Interviewer: The target is a tetratricopeptide repeat protein from Nitrospirota.

Its sequence is: MPNPRIEPLKKVLAIDPNDDVAWFGLGKAYMDDGNFEEAAKSLRQCVTVKPTYSAAYFALAQSLQKLNRLDECRTVCATGIDVSTKNGDAMVTKNLETLKLALGS

The starting minibinder is: DKEEEIEELEREIRILRTILEFFFRDYFRRHEEFGEEEEDDDDDDDDEFAFDAFDDKPFIELIFKLIFKILALIKFLKKLLQ

In silico complex, binder last:
Amino acid sequence: MPNPRIEPLKKVLAIDPNDDVAWFGLGKAYMDDGNFEEAAKSLRQCVTVKPTYSAAYFALAQSLQKLNRLDECRTVCATGIDVSTKNGDAMVTKNLETLKLALGS
Amino acid sequence: DKEEEIEELEREIRILRTILEFFFRDYFRRHEEFGEEEEDDDDDDDDEFAFDAFDDKPFIELIFKLIFKILALIKFLKKLLQ
């Protein structure tokens, strides 16, 4: 069953495709459904419109990990660590570092 | 032109108001339940209420951004109608 937030969020984005919070919410709704492919697409849009959205990098990395797209996941972790550190978002930084270590390399 | 722009703004405002009402009802429904679902109806419950990892902050932020979008559109509409 689709998360009931998906269709309303899509309508918001049709009106304002630059809404970072709506892209983030859509990505999280797709993750809740286990649709990690659409989650990754939505979360990439989130960081495209708001490159400083620390939490979106972690959610994107998690989605890529679930998809076994590990090289992309590593790249997103590296970028997200840099962004979240500059923002002072220590919890996001720690979560991304933990995920990066779990991937190896 | 101006009349088309007014109609489009009014349409977008109605759509956003409907979405805002959806998220308000969703928020109140989740918080009004008090977690007193003592009966076990989990036979097919996907339990999106296990949102313990989903905090309310992004949800509240979405509501505020919806309100600001509506207000911005109303401001534009007022300028067109003057």

Designer: All structures and binding changes here are computed predictions, not measurements.

Interviewer: In the binder's first helix, Leu16 rests against target Ile15. Is it correct to say that changing leucine 16 to valine outperforms the starting design, our reference?

Designer: No, it is predicted to underperform badly, and it has no reliable placement on the target. Valine is shorter and less suited to a helix, so it may support this hydrophobic contact poorly.

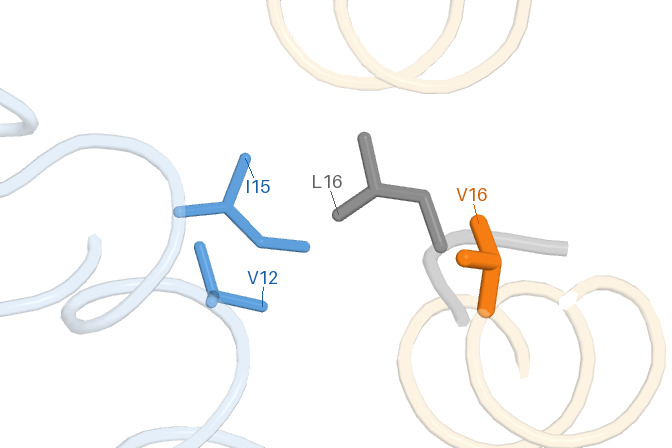
Leucine 16 to valine, with the old side chain in gray, the new in orange, and target Val12 and Ile15 in blue. Here and below, any dashes link polar atoms that lie close in one sampled model; the text counts only contacts that most of the models share.

Interviewer: Binder Lys57, in the third helix, makes no lasting target contact. Does lysine 57 to arginine strengthen or weaken the complex?

Designer: It does neither in the prediction. Arginine keeps the positive charge and likewise finds no regular partner.

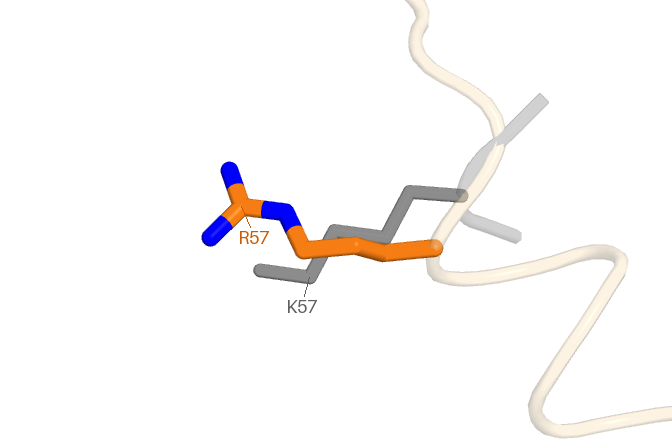
Lysine 57 to arginine, with no target residue close enough to draw.

Interviewer: Phe23, in the binder's first helix, lies against target Arg5, Pro8 and Leu9. Is phenylalanine 23 to tryptophan harmful or helpful?

Designer: Very harmful to predicted binding. No dependable arrangement emerges, perhaps because the larger double ring does not fit where phenylalanine sits.

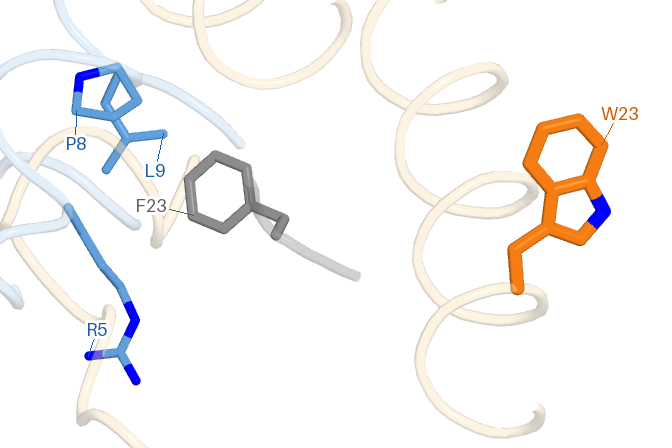
Phenylalanine 23 to tryptophan, laid onto the earlier pose beside target Arg5, Pro8 and Leu9.

Interviewer: Binder Pro58, in the third helix, touches target Phe24. Should I expect proline 58 to glutamine to boost binding?

Designer: Yes, a boost is predicted, and this design becomes the reference. Glutamine touches the same ring, so the contacts alone don't explain the gain. It may help by freeing the backbone from proline's constraint.

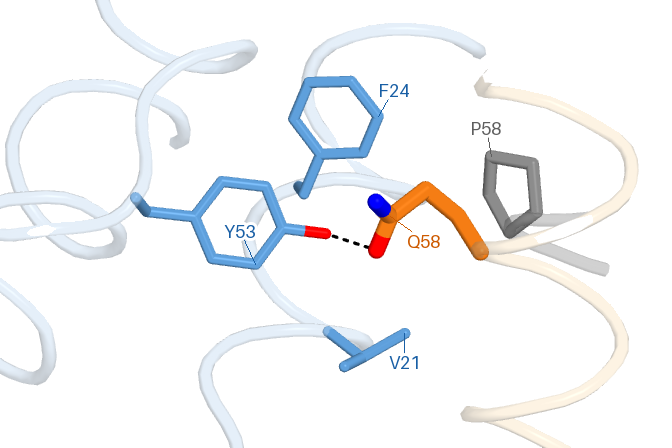
Proline 58 to glutamine, near target Val21, Phe24 and Tyr53.

Interviewer: Back at binder Leu16, which meets target Ile15, does leucine 16 to proline outperform the new reference?

Designer: No, predicted binding is far worse. Proline loses the contact and the binder shifts, with its Phe54 now reaching target Leu9 and its Glu12 leaving target Ile15. Lacking a backbone hydrogen bond donor, proline probably distorts the first helix.

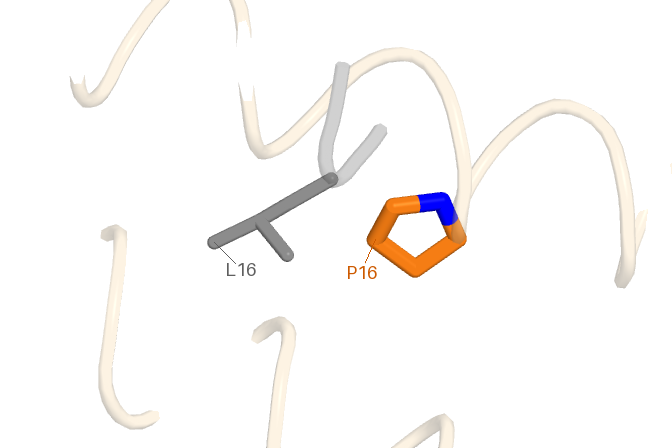
Leucine 16 to proline, with the old binder laid onto the new pose.

Interviewer: Ile19, in the binder's first helix, contacts target Pro8, Lys11 and Val12. Does isoleucine 19 to valine strengthen or weaken the complex?

Designer: It strengthens the modelled complex, so Val19 joins Gln58 in the reference. Valine keeps target Pro8 and Val12 but gives up Lys11, while binder Leu16 gains contact with target Val12. The smaller side chain may let the helix settle more snugly.

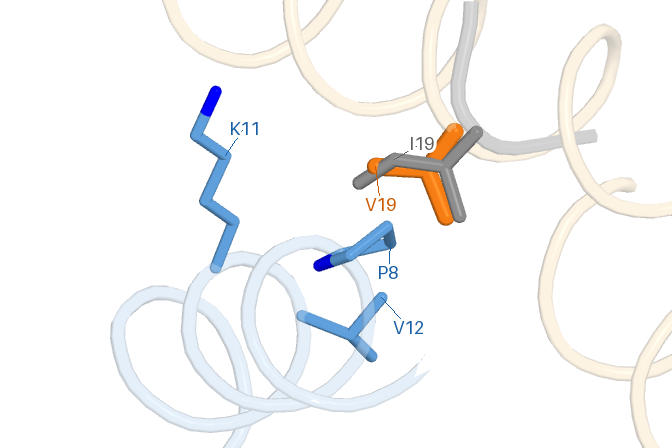
Isoleucine 19 to valine, beside target Pro8, Lys11 and Val12.

Interviewer: Asp45 sits in a binder loop without a steady target partner. Is aspartate 45 to leucine harmful or helpful?

Designer: Neither, according to the prediction. Leucine finds no partner either, and binder Phe54 loses its contact with target Phe24 at no evident cost.

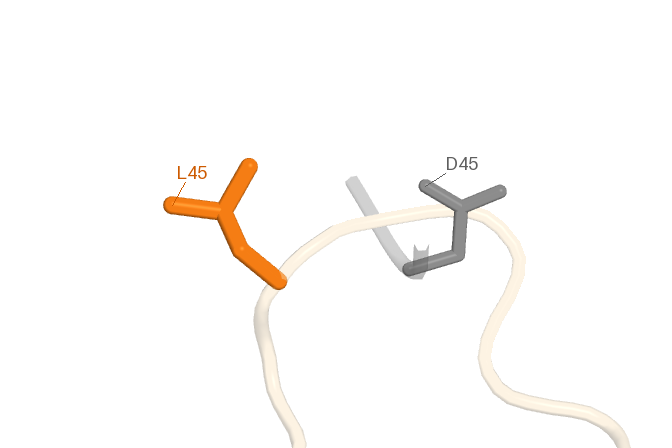
Aspartate 45 to leucine, with no target residue in range.

Interviewer: Lys69, in the binder's third helix, forms salt bridges with target Asp16 and Asp19. Should I expect a boost from lysine 69 to glutamine?

Designer: No, expect a steep decline. Glutamine only grazes target Ile15 and Asp16, and both salt bridges disappear. A neutral amide is probably a poor substitute for a positive charge between two acidic side chains.

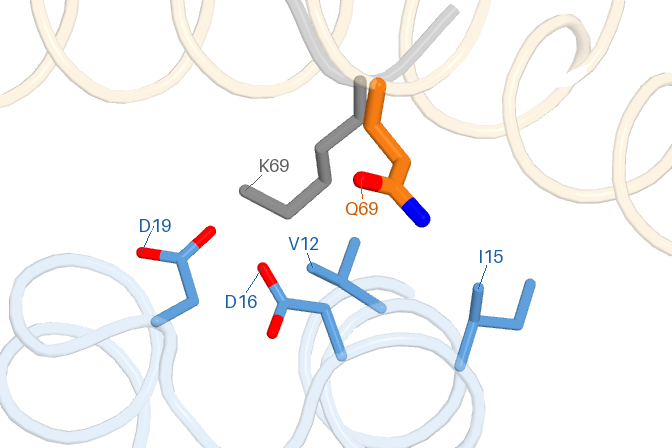
Lysine 69 to glutamine, near target Val12, Ile15, Asp16 and Asp19.

Interviewer: Binder Phe59, also in the third helix, has no consistent target contact. Is it correct that phenylalanine 59 to leucine beats the reference?

Designer: No, predicted performance is on par. Leucine doesn't engage the target either, and it may be hydrophobic enough to fill any structural role the ring has.

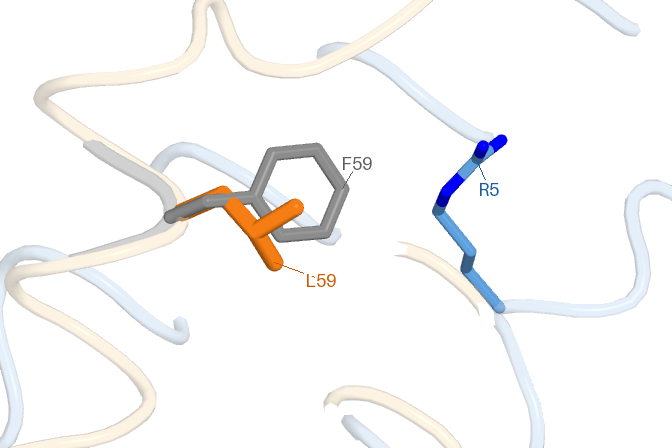
Phenylalanine 59 to leucine, with target Arg5 nearby.

Interviewer: The binder's own Phe24, in the first helix, also lacks a stable target contact. Does phenylalanine 24 to glutamine strengthen or weaken the complex?

Designer: It greatly weakens the predicted complex. Glutamine makes no steady contact, yet the binder shifts, and its Glu12 trades target Ile15 for a salt bridge with target Lys11. The effect looks indirect: the ring may support the binder's own fold.

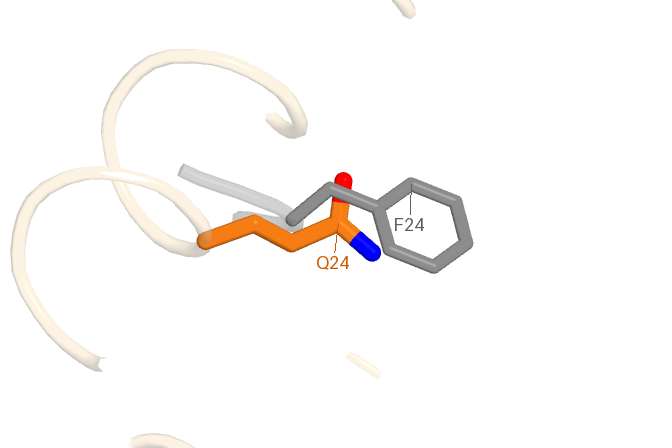
Binder phenylalanine 24 to glutamine, with the old binder laid onto the new pose.

Interviewer: Binder Val19 sits against target Pro8 and Val12. Is valine 19 to leucine harmful or helpful?

Designer: Very harmful, the prediction suggests. Leucine keeps both partners and adds target Lys11, but neighboring contacts vanish, including binder Leu16 with target Val12. Isoleucine is the same size and is tolerated, so shape probably matters. Valine and isoleucine branch next to the backbone, whereas leucine carries its bulk farther out.

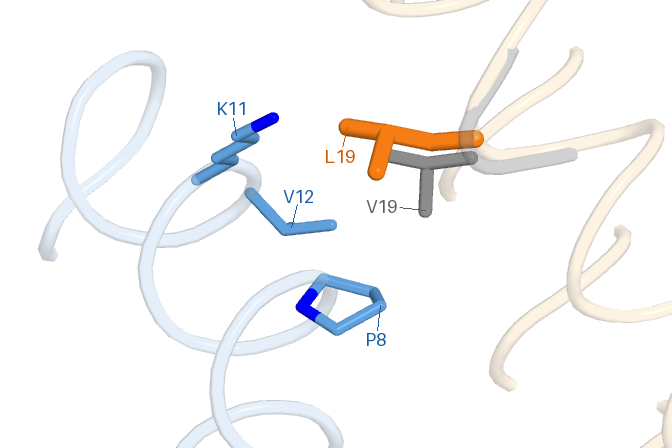
Valine 19 to leucine, beside target Pro8, Lys11 and Val12.

Interviewer: Glu12, in the binder's first helix, leans on target Ile15. Should I expect glutamate 12 to glutamine to boost binding?

Designer: No, expect no real change. The similarly shaped glutamine keeps that contact, which suggests the negative charge is dispensable.

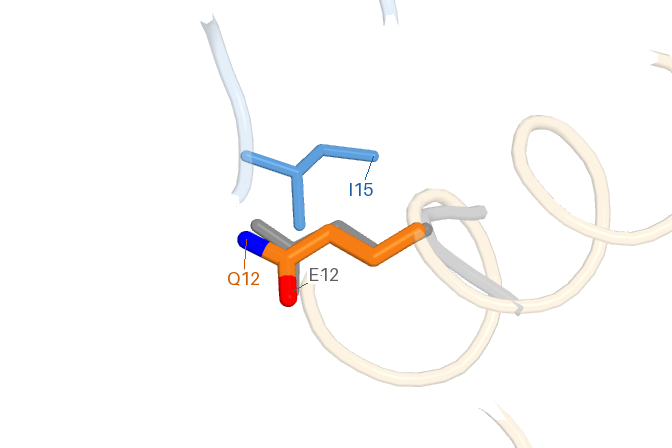
Glutamate 12 to glutamine, beside target Ile15.

Interviewer: Returning to binder Val19, against target Pro8 and Val12, does valine 19 to proline outperform the reference?

Designer: No, it falls far short in the prediction. Proline holds neither contact, and the binder moves, bringing its Phe51 against target Phe58, Met91 and Val92. As at position 16, proline likely disrupts the helix, and the new contacts don't compensate.

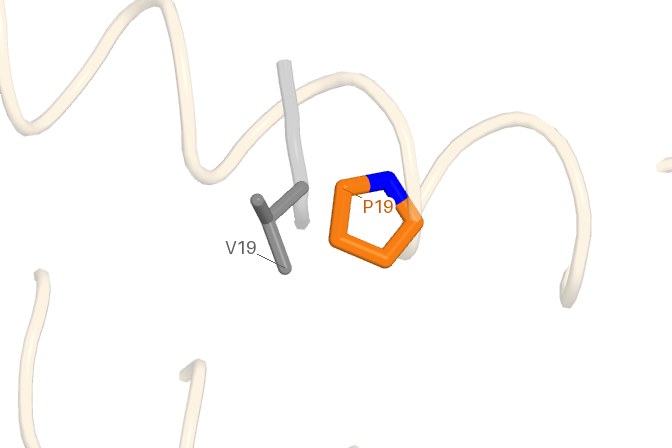
Valine 19 to proline, with the old binder laid onto the new pose.

Interviewer: Asp41, in the binder's second helix, has no regular target partner. Does aspartate 41 to glycine strengthen or weaken the complex?

Designer: Neither, as modelled. Glycine also makes no lasting contact, and any added flexibility seems not to matter to the interface.

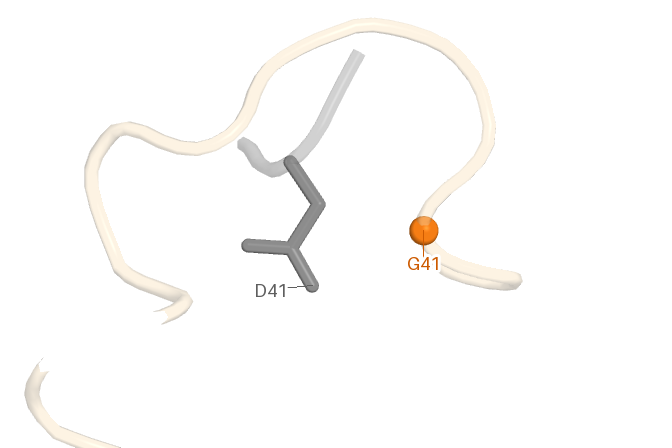
Aspartate 41 to glycine, with the old binder laid onto the new pose.

Interviewer: Binder Leu81, at the end of the third helix, doesn't consistently touch the target. Is leucine 81 to glutamate harmful or helpful?

Designer: Apparently neither, since predicted binding holds level. Glutamate doesn't engage the target either, and a charge is probably easy to accommodate so near the chain's end.

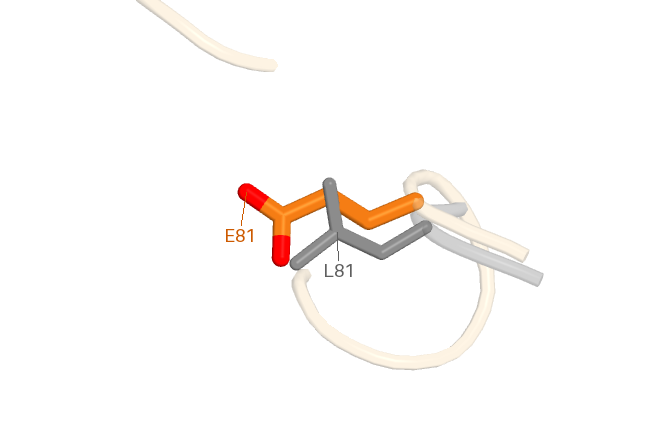
Leucine 81 to glutamate, with no target residue near enough to show.

Interviewer: The binder's Ile15, in the first helix, touches target Lys11 and Ile15. Should I expect a boost from isoleucine 15 to threonine?

Designer: No, expect about the same binding. Threonine retains both contacts. It also branches next to the backbone, which may preserve enough of the shape despite its polar hydroxyl.

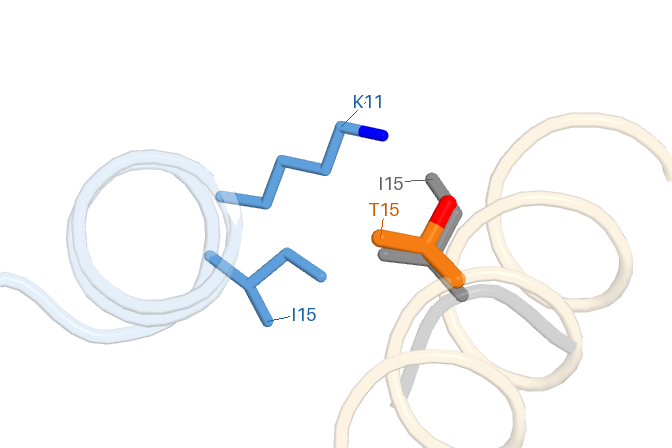
Binder isoleucine 15 to threonine, beside target Lys11 and Ile15.

Interviewer: Binder Lys75, in the third helix, has no persistent target contact. Is it correct that lysine 75 to arginine outperforms the reference?

Designer: No, the two are predicted to be on par. Arginine conserves the charge and adds no steady contact.

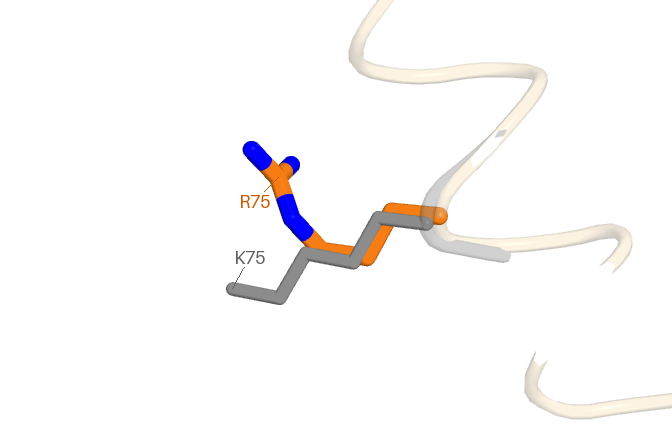
Lysine 75 to arginine, with no target residue in range.

Interviewer: At binder Glu12 again, next to target Ile15, does glutamate 12 to histidine strengthen or weaken the complex?

Designer: It does neither to computed binding. Histidine keeps the contact, so another polar side chain seems acceptable here. Elsewhere, binder Phe51 gains target Met31 while binder Phe54 loses target Val21.

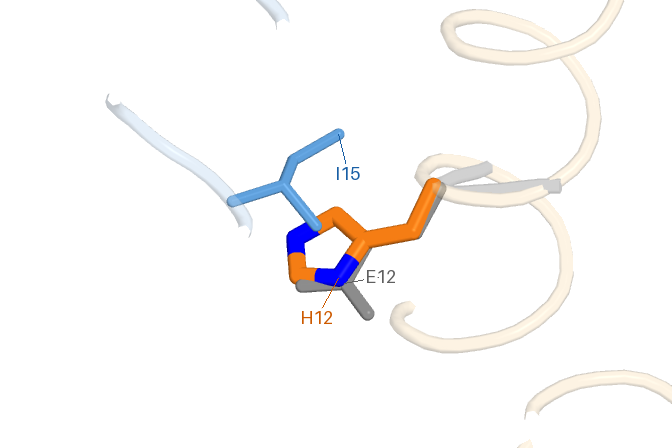
Glutamate 12 to histidine, beside target Ile15.

Interviewer: And at that same contact with target Ile15, is glutamate 12 to leucine harmful or helpful?

Designer: Very harmful in the prediction. Leucine loses the contact and the binder adopts a different pose. Since glutamate, glutamine and histidine fare alike, this position may need a polar group, with an extra hydrophobic side chain encouraging other arrangements.

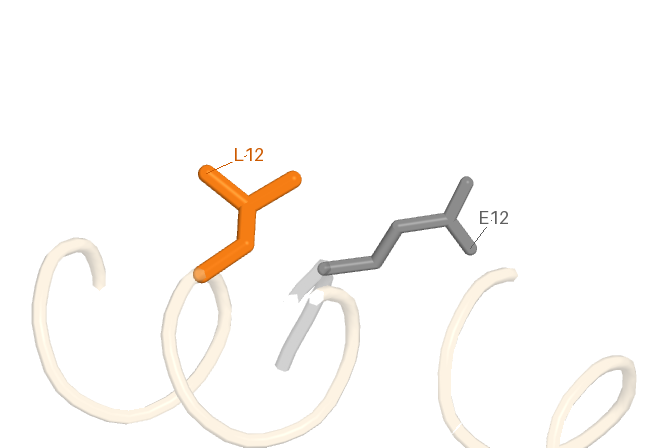
Glutamate 12 to leucine, with the old binder laid onto the new pose.

Interviewer: Which design comes out best overall?

Designer: The one carrying proline 58 to glutamine and isoleucine 19 to valine. It is predicted to bind better than the start, and its interface is modelled with confidence.

Its sequence is: DKEEEIEELEREIRILRTVLEFFFRDYFRRHEEFGEEEEDDDDDDDDEFAFDAFDDKQFIELIFKLIFKILALIKFLKKLLQ

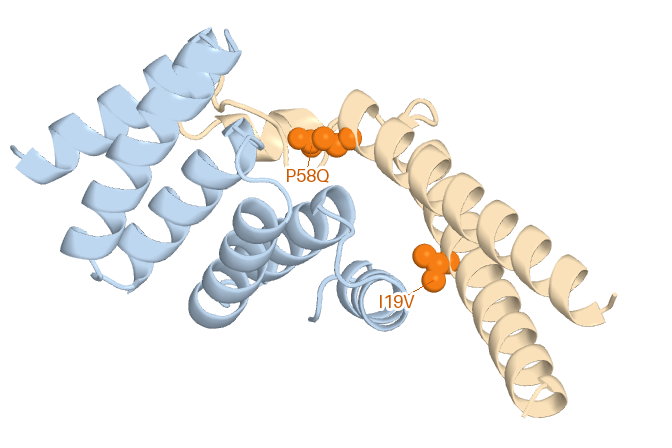
The final complex, with the target in pale blue, the binder in pale orange, and binder Val19 and Gln58 as orange spheres.

Interviewer: What does this target want from a binder?

Designer: The predictions favor a hydrophobic face covering target Pro8, Leu9, Val12 and Ile15. On the binder's first helix, that means leucine at 16, a compact valine at 19 and phenylalanine at 23. On its third helix, they favor glutamine over proline at 58, against target Phe24, and a positive Lys69 bridging target Asp16 and Asp19.

Binder Phe22, Phe54, Leu62 and Leu66 add hydrophobic contacts, and binder Asp26, Glu48 and Lys65 pair with target Arg5, Lys94 and Asp20, respectively, though no mutation tests these. The predictions also favor a polar residue at binder position 12 and keeping binder Phe24, despite its lack of steady target contact.

They argue against proline at binder positions 16 and 19, valine at 16, leucine at 12 or 19, tryptophan at 23 and removing the charge at 69.